Nanobody variants against bacterial thioredoxin

The target is a bacterial thioredoxin, a small protein that reduces disulfide bonds in other proteins. The nanobody is modelled on a site made mostly of loops, around an exposed tryptophan.

Target sequence: MISTSDANFEAEVLQSDVPVLVDFWAEWCGPCKMIAPILDEIAGEFEGRVKVAKLNIDENSTTPPKYGVRGIPTLMLFKNGEVDATQVGALSKSQLVNFLNDNL

Starting nanobody: QLQLVESGGGLVQPGGSLRLSCEASGFKYRIYSSGWYRQAPGKQRELVAYILSDGSTHYADSVKGRFTISRDNAKNTVYLQMNSLRPEDTAIYYCAKGDSDITGVVTIYWGKGTPVTVSS

Here is the predicted structure of the unmutated complex.
């Protein structure tokens, strides 16, 4: 799982040749921390099919408002520079795998 | 309806102190986190401090040792004690609270802001 930022979001997410699942999170968010290890597992299992990235909303104040992020965790699947699907809230691994299979 | 009301801002000399308060009303679930952010003119909003439901705290490096976040759960109020104030602390200070629902979503609510000016 890679870290993205306001500074590199264009290059790492919007210009990616591979779909990117972006996790909007914060250190104070317990549910965000619950899904972090699950996202690491998924990043390995879906290597080559999706990139998994995280964006810390406290360190990066520009990108979350652009995409209407009002609650966390928020997972956004980007394809070809656009948001393809959004999931808000903590999910189980099976729910996350289903989300990706349904939208990849 | 969820509301956050900040108070305690004002004009103060360098080296002085202020205590900000943020009173919350209308929260139906537990307050997961409370925090203070600030935005100086022409700059991005930055995190100053937060306090979690278990009482643990975090501070931005620029304010460590000078600012203290605390809370009074009976009053639904969080405080920011600001000591040894410097001109670079001049900003609008915003209270923010994370309110967790049963679906595992932490929704972020913001106050209107209270201005703080540190000037001789």
């Amino acid at each position: 799982m890679i870290s993205t930022s306001d500074a590199n979001f264009e290059a790492e997410v919007l210009q990616s040749d591979v779909p990117v699942l972006v996790d909007f999170w914060a250190e104070w968010c317990g549910p965000c921390k619950m899904i972090a290890p699950i996202l690491d597992e998924i990043a390995g299992e879906f290597e080559g099919r999706v990139k998994v990235a995280k964006l810390n909303i406290d360190e990066n104040s520009t990108t979350p408002p652009k995409y209407g992020v009002r609650g966390i965790p928020t997972l956004m699947l980007f394809k070809n520079g656009e948001v393809d699907a959004t999931q808000v809230g903590a999910l189980s691994k099976s729910q996350l795998v289903n989300f990706l299979n349904d939208n990849l | 309806q969820l509301q956050l009301v900040e108070s305690g801002g004002g004009l103060v000399q360098p080296g002085g102190s202020l205590r900000l308060s943020c009173e919350a009303s209308g929260f139906k679930y537990r307050i997961y986190s409370s925090g203070w952010y600030r935005q100086a003119p022409g700059k991005q909003r930055e995190l100053v401090a937060y306090i979690l439901s278990d009482g643990s705290t975090h501070y931005a490096d620029s304010v460590k040792g000078r600012f203290t976040i605390s809370r009074d759960n009976a009053k639904n109020t969080v405080y920011l004690q600001m000591n040894s104030l410097r001109p670079e602390d001049t900003a609008i200070y915003y209270c923010a609270k994370g309110d967790s629902d049963i679906t595992g979503v932490v929704t972020i609510y913001w106050g209107k802001g209270t201005p703080v000016t540190v000037s001789s």

All structures and binding outcomes here come from computation, and none has been measured. Residues are numbered sequentially along each chain, not by an antibody scheme.

In the starting design, the target's Trp28 is surrounded by the binder's Ser33 in CDR1, Tyr50 and Leu52 in CDR2, and Val106 and Ile108 in CDR3. Val106 and Ile108 also make backbone hydrogen bonds with target Ile72 and Arg70, respectively. Binder Val105 rests on target Gly71 and Val88, and binder Tyr32 lies along target Cys29, Gly30 and Pro31. From the nanobody framework, Tyr37 and Leu47 meet target Asp58, and Gln44 hydrogen-bonds to target Thr62.

The first mutant carries Leu52→His in CDR2, and its predicted binding is far weaker than that of the start. Leucine lies against target Trp28, whereas with histidine the nanobody cannot be placed reliably, so there are no new contacts to compare. A rigid, polar ring may be a poor replacement for an aliphatic side chain here. Leu52 stays.

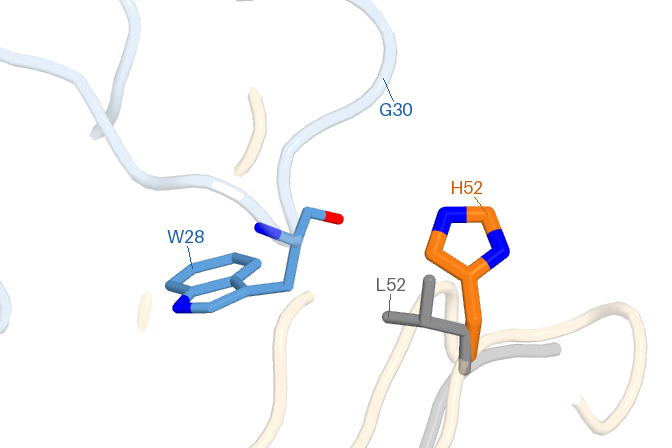
Leu52→His, with the old side chain in gray, the new one in orange, and target Trp28 and Gly30 in blue. Each close-up shows one of several predicted models, with close polar atoms joined by dashes; the text follows the consensus of the predictions, so the two can differ.

Ser33→Met in CDR1 is predicted to boost binding greatly. Both residues touch target Trp28, but the long, flexible, sulfur-containing side chain of methionine probably covers the indole ring better than a small hydroxyl group can. The binder's framework also gains hydrogen bonds, from Gln44 to target Asp6 and from the Arg45 backbone to target Ser61. This mutant becomes the best design so far, and Met33 is carried forward.

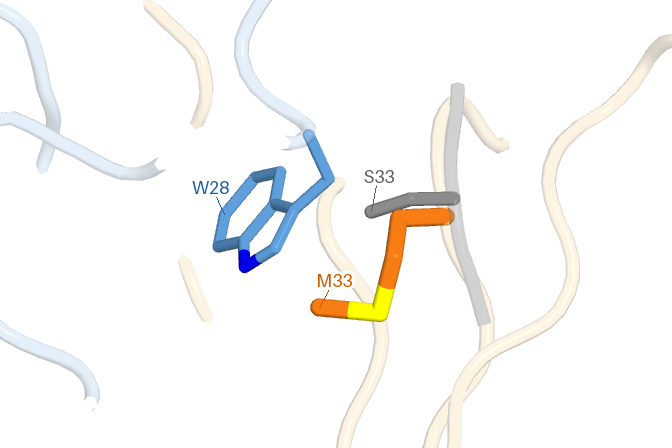
Ser33→Met beside target Trp28.

With Tyr50→Val in CDR2, computed binding is essentially unchanged. Valine keeps the contact that tyrosine makes with target Trp28, which suggests that an aromatic ring is not required. Elsewhere, binder Tyr32 gains a hydrogen bond to the Trp28 backbone, while binder Val106 loses touch with target Pro31. The substitution is not kept.

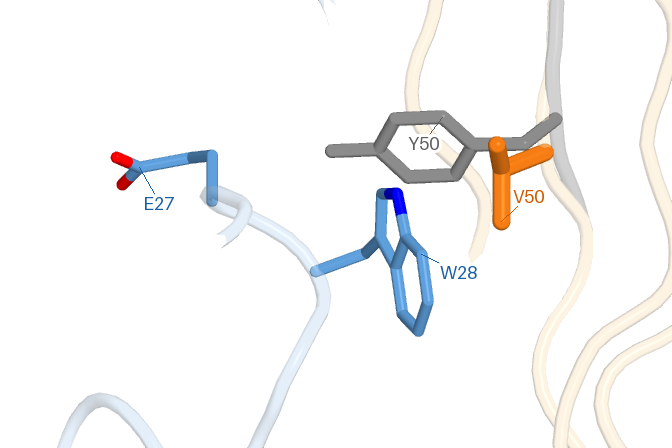
Tyr50→Val with target Glu27 and Trp28.

At the same position, Tyr50→Phe makes predicted binding weaker. The ring still meets target Trp28, but binder Tyr32, which touches that tryptophan in the best design so far, no longer does. The missing hydroxyl is not a sufficient explanation, since valine also lacks it and is tolerated. A small shift in the packing around Trp28 may be responsible, and Tyr50 is retained.

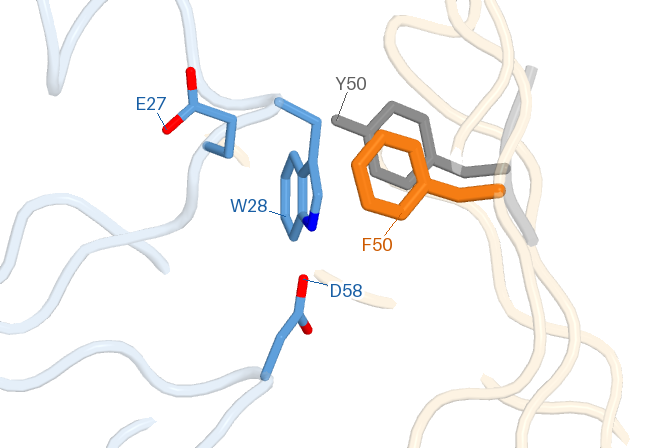
Tyr50→Phe with target Glu27, Trp28 and Asp58.

Leu52→Phe sends computed binding sharply down. In the best design so far, this CDR2 leucine only grazes target Trp28. Phenylalanine makes fuller contact, but binder Tyr32 gives up both Trp28 and its hydrogen bond to the target's Gly30 backbone, meeting target Pro31 instead. Binder Leu47 also leaves target Asp58. The larger ring seems to make room for itself at its neighbours' expense, and it is set aside.

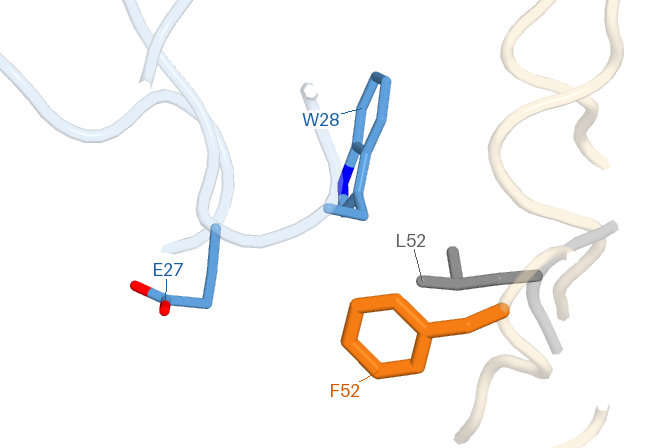
Leu52→Phe near target Glu27 and Trp28.

In CDR3, Val106→Ser is predicted to diminish binding severely. Valine sits against target Trp28 and Pro31. Serine keeps Trp28 and the backbone bond to target Ile72, but trades the Pro31 contact for one with Ile72. Hydrogen bonds are lost between binder Ile108 and target Arg70, and between binder Tyr32 and target Gly30. A small polar side chain probably fills this nonpolar spot too poorly to hold the loop in place, so valine stays.

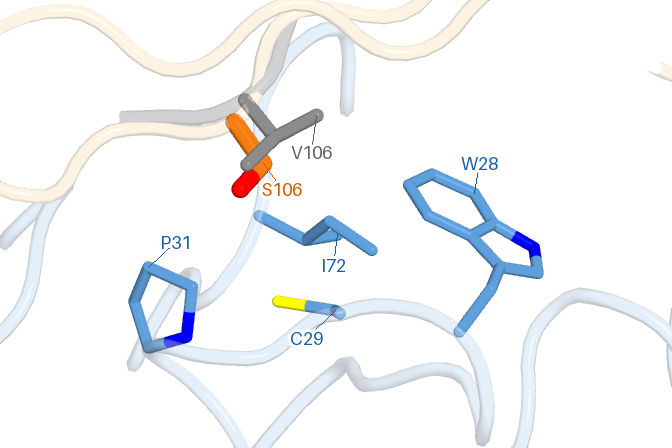
Val106→Ser among target Trp28, Cys29, Pro31 and Ile72.

Further along CDR3, Ile108→Trp gives much weaker predicted binding. The backbone bond to target Arg70 survives, and the new indole spreads over target Ile57 and the stretch from Val69 to Ile72. However, isoleucine's contact with target Trp28 is gone. Touching more of the target apparently does not make up for a poorer fit beside Trp28, and the mutant is dropped.

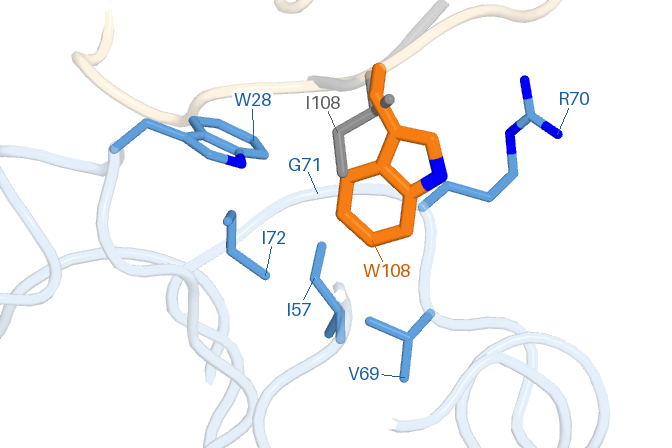
Ile108→Trp with target Trp28, Ile57 and Val69 through Ile72.

Computed binding goes down with Met33→Thr in CDR1. Threonine still reaches target Trp28, but the neighbouring binder Tyr32 loses its contact with that residue. Threonine is short and polar like the original serine, which supports the idea that this position benefits from methionine's length and nonpolar surface. Met33 remains.

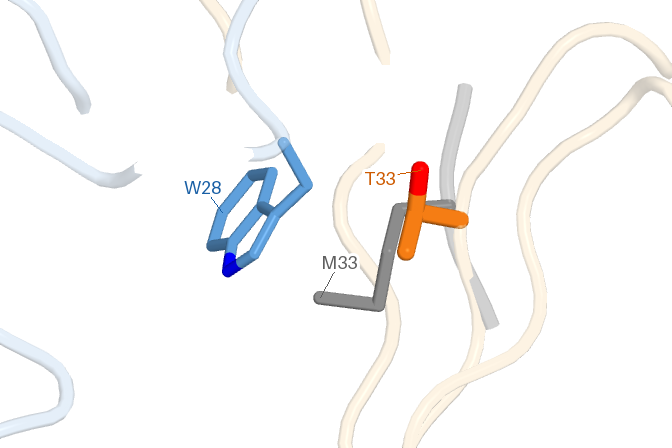
Met33→Thr next to target Trp28.

The Ile108→Asp mutant has far weaker predicted binding. Isoleucine leans on target Trp28 while its backbone pairs with target Arg70, but aspartate yields no dependable model of the complex. The likely cost is that of stripping water from a charged group in a place that suits a hydrocarbon side chain. Ile108 is kept.

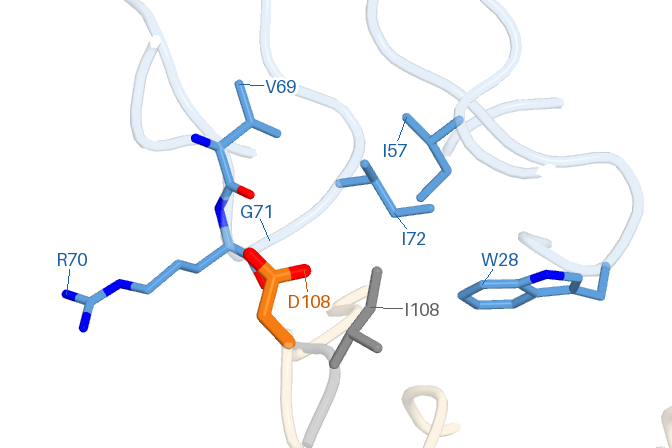
Ile108→Asp laid onto the earlier design's pose, with target Trp28, Ile57, Arg70 and Ile72.

Val106→Thr is predicted to diminish binding. Threonine has nearly the shape of valine, with a hydroxyl in place of a methyl, and it keeps the contact with target Trp28 and the backbone bond to target Ile72. It loses target Pro31, however, and binder Val105 comes away from target Gly71. Together with the larger loss for serine, this suggests that the surface by Pro31 prefers a nonpolar partner. Threonine is not adopted.

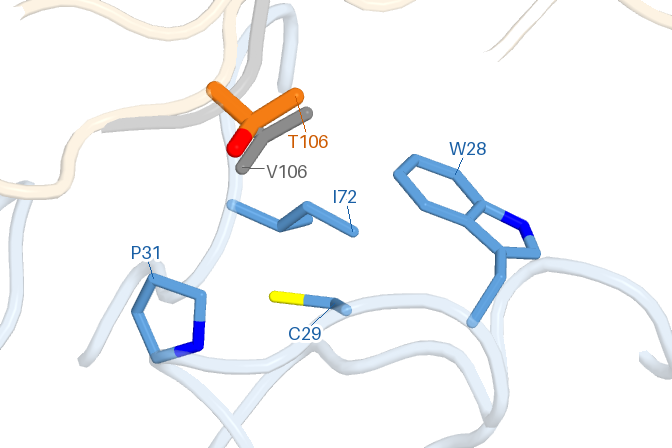
Val106→Thr with target Trp28, Cys29, Pro31 and Ile72.

Back in CDR2, Leu52→Val leaves predicted binding about the same. Valine rests against target Trp28, which leucine only brushes, and no other contact changes. The position seems to accept modest aliphatic side chains far more readily than the rings of histidine or phenylalanine. With no clear gain, the best design so far keeps its leucine.

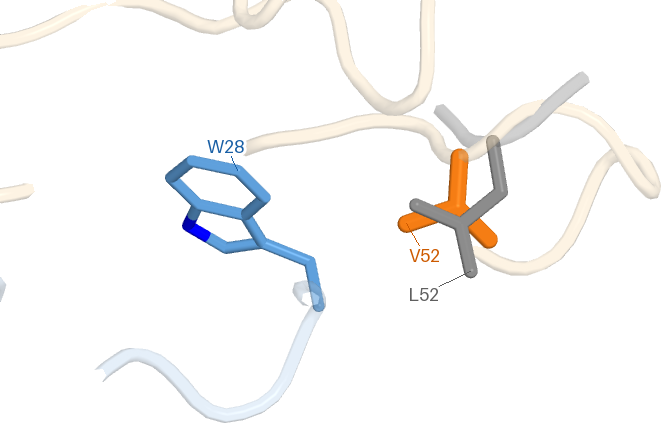
Leu52→Val beside target Trp28.

With Val106→Tyr, computed binding goes down. Tyrosine retains valine's contacts with target Trp28 and Pro31 and the backbone bond to Ile72, and it also reaches target Cys29. Meanwhile, binder Tyr32 loses its hydrogen bond to the target's Gly30 backbone. The added bulk may crowd the area where CDR1 and CDR3 approach the same stretch of target, and the substitution is discarded.

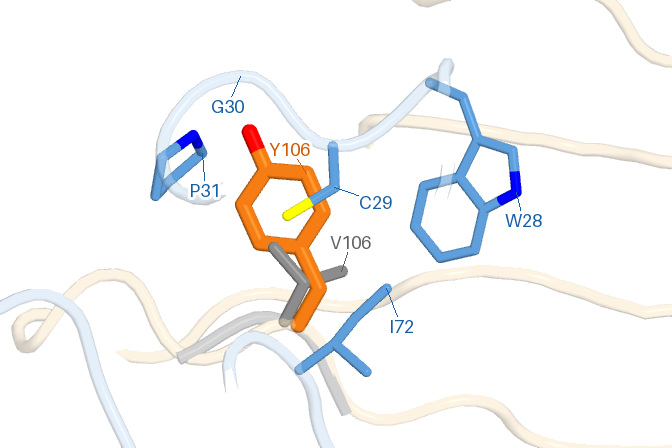
Val106→Tyr with target Trp28 through Pro31 and Ile72.

Predicted binding is also weaker for Val106→Phe. The contacts with target Trp28 and Pro31 and the bond to Ile72 persist, but binder Tyr32 again loses its bond to target Gly30, and binder Val105 parts from target Gly71. Nonpolar character alone appears insufficient, and size probably matters as well. Valine holds its place.

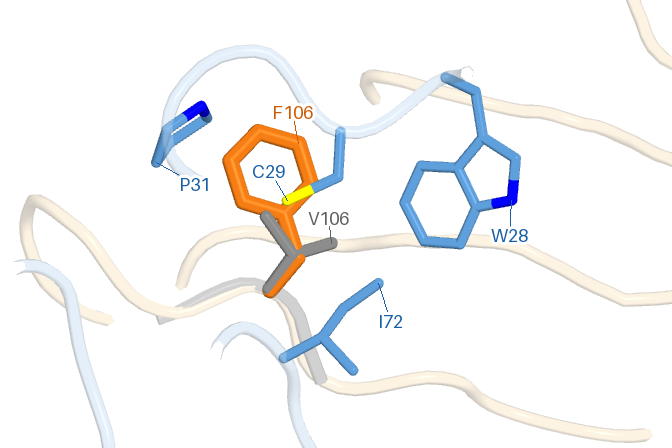
Val106→Phe among target Trp28, Cys29, Pro31 and Ile72.

At the adjacent CDR3 position, Val105→Tyr makes computed binding go up by a large margin. Tyrosine keeps valine's contacts with target Gly71 and Val88, extends to Ile72, and hydrogen-bonds to the Gly71 backbone. Binder Thr103 also gains a backbone-to-backbone bond with target Ala90. Glycine leaves its main chain accessible, which plausibly suits a flat ring bearing a polar group. This mutant, with Met33 and Tyr105, becomes the best design so far.

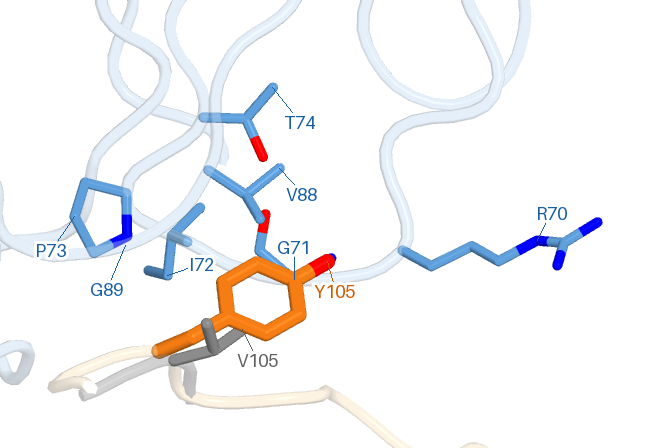
Val105→Tyr with target Arg70 through Thr74, Val88 and Gly89.

Ile108→Asp, now made alongside Tyr105, is again predicted to diminish binding greatly. Where isoleucine touches target Trp28 and pairs with the Arg70 backbone, aspartate leaves the nanobody's placement uncertain. The gain at position 105 does not appear to offset a charge here, and isoleucine stays.

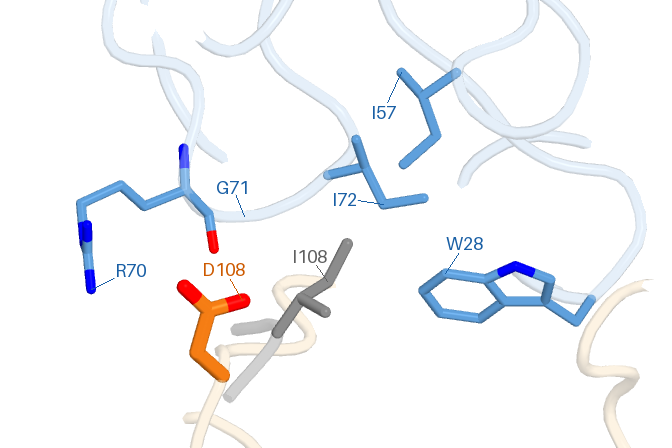
Ile108→Asp with target Trp28, Ile57, Arg70, Gly71 and Ile72.

In CDR1, Tyr32→Ile gives stronger predicted binding. Tyrosine touches target Trp28 and Cys29 and hydrogen-bonds to the Gly30 backbone, while isoleucine contacts only Trp28. At the same time, binder Val106 and Ile108 both gain packing against target Ile72. A more compact residue in CDR1 may let CDR3 settle closer, outweighing the lost hydrogen bond. Ile32 joins Met33 and Tyr105 in the best design so far.

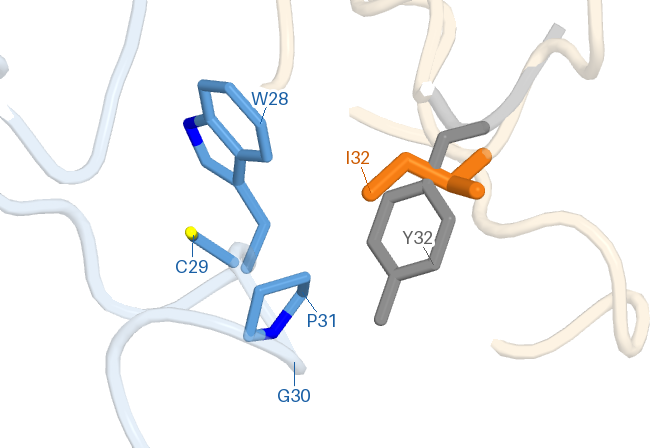
Tyr32→Ile beside target Trp28, Cys29, Gly30 and Pro31.

Ile32→Phe brings computed binding down. Phenylalanine meets target Trp28 as isoleucine does, but binder Val106 loses its packing against target Ile72. Both aromatic residues tried here fare worse than isoleucine, consistent with a ring hindering the close approach of CDR3. Ile32 is retained.

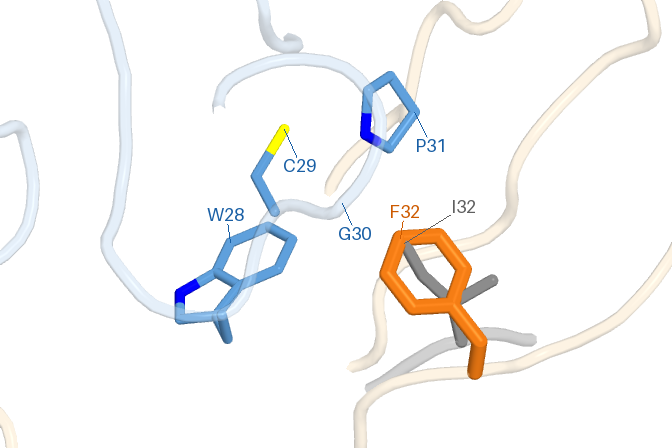
Ile32→Phe beside target Trp28, Cys29, Gly30 and Pro31.

The best design overall combines Tyr32→Ile, Ser33→Met and Val105→Tyr. Its predicted binding is far stronger than that of the start, and its interface is modelled with confidence.

Final nanobody: QLQLVESGGGLVQPGGSLRLSCEASGFKYRIIMSGWYRQAPGKQRELVAYILSDGSTHYADSVKGRFTISRDNAKNTVYLQMNSLRPEDTAIYYCAKGDSDITGYVTIYWGKGTPVTVSS

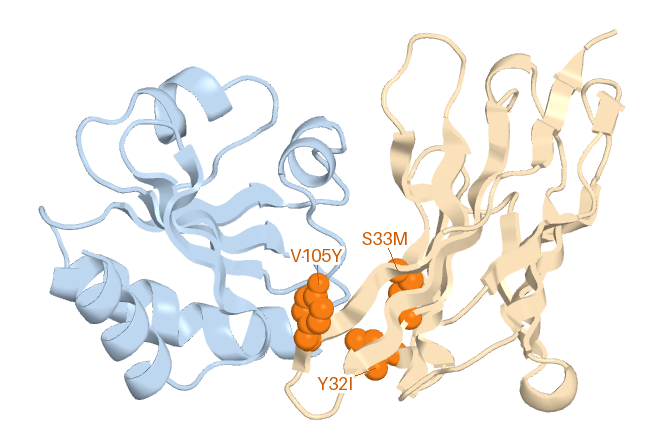
The whole final complex, with the target in pale blue, the binder in pale orange, and the side chains that differ from the start as orange spheres.

The predictions favor a binder that encloses the target's Trp28 in well-fitted, largely nonpolar side chains. Among the residues tried, that means isoleucine at binder position 32, methionine at 33, valine at 106 and isoleucine at 108. CDR2 allows some choice, with tyrosine or valine at 50 and leucine or valine at 52. At 105, a larger residue is favored, with tyrosine lying over target Gly71, Ile72 and Val88 and bonding to the Gly71 backbone. The best model also pairs the backbones of binder Thr103, Val106 and Ile108 with target Ala90, Ile72 and Arg70. Its framework meets target Asp6, Ser61 and Asp58, although no mutant tests those framework positions.

The predictions disfavor short polar residues at binder positions 33 and 106, a negative charge at 108, phenylalanine at 50, and aromatic rings at 32, 52, 106 and 108. Extra contact from a bigger side chain is not enough to raise predicted binding, so each substitution is best judged by whether it also preserves the neighbouring packing around target Trp28 and the backbone pairing of CDR3.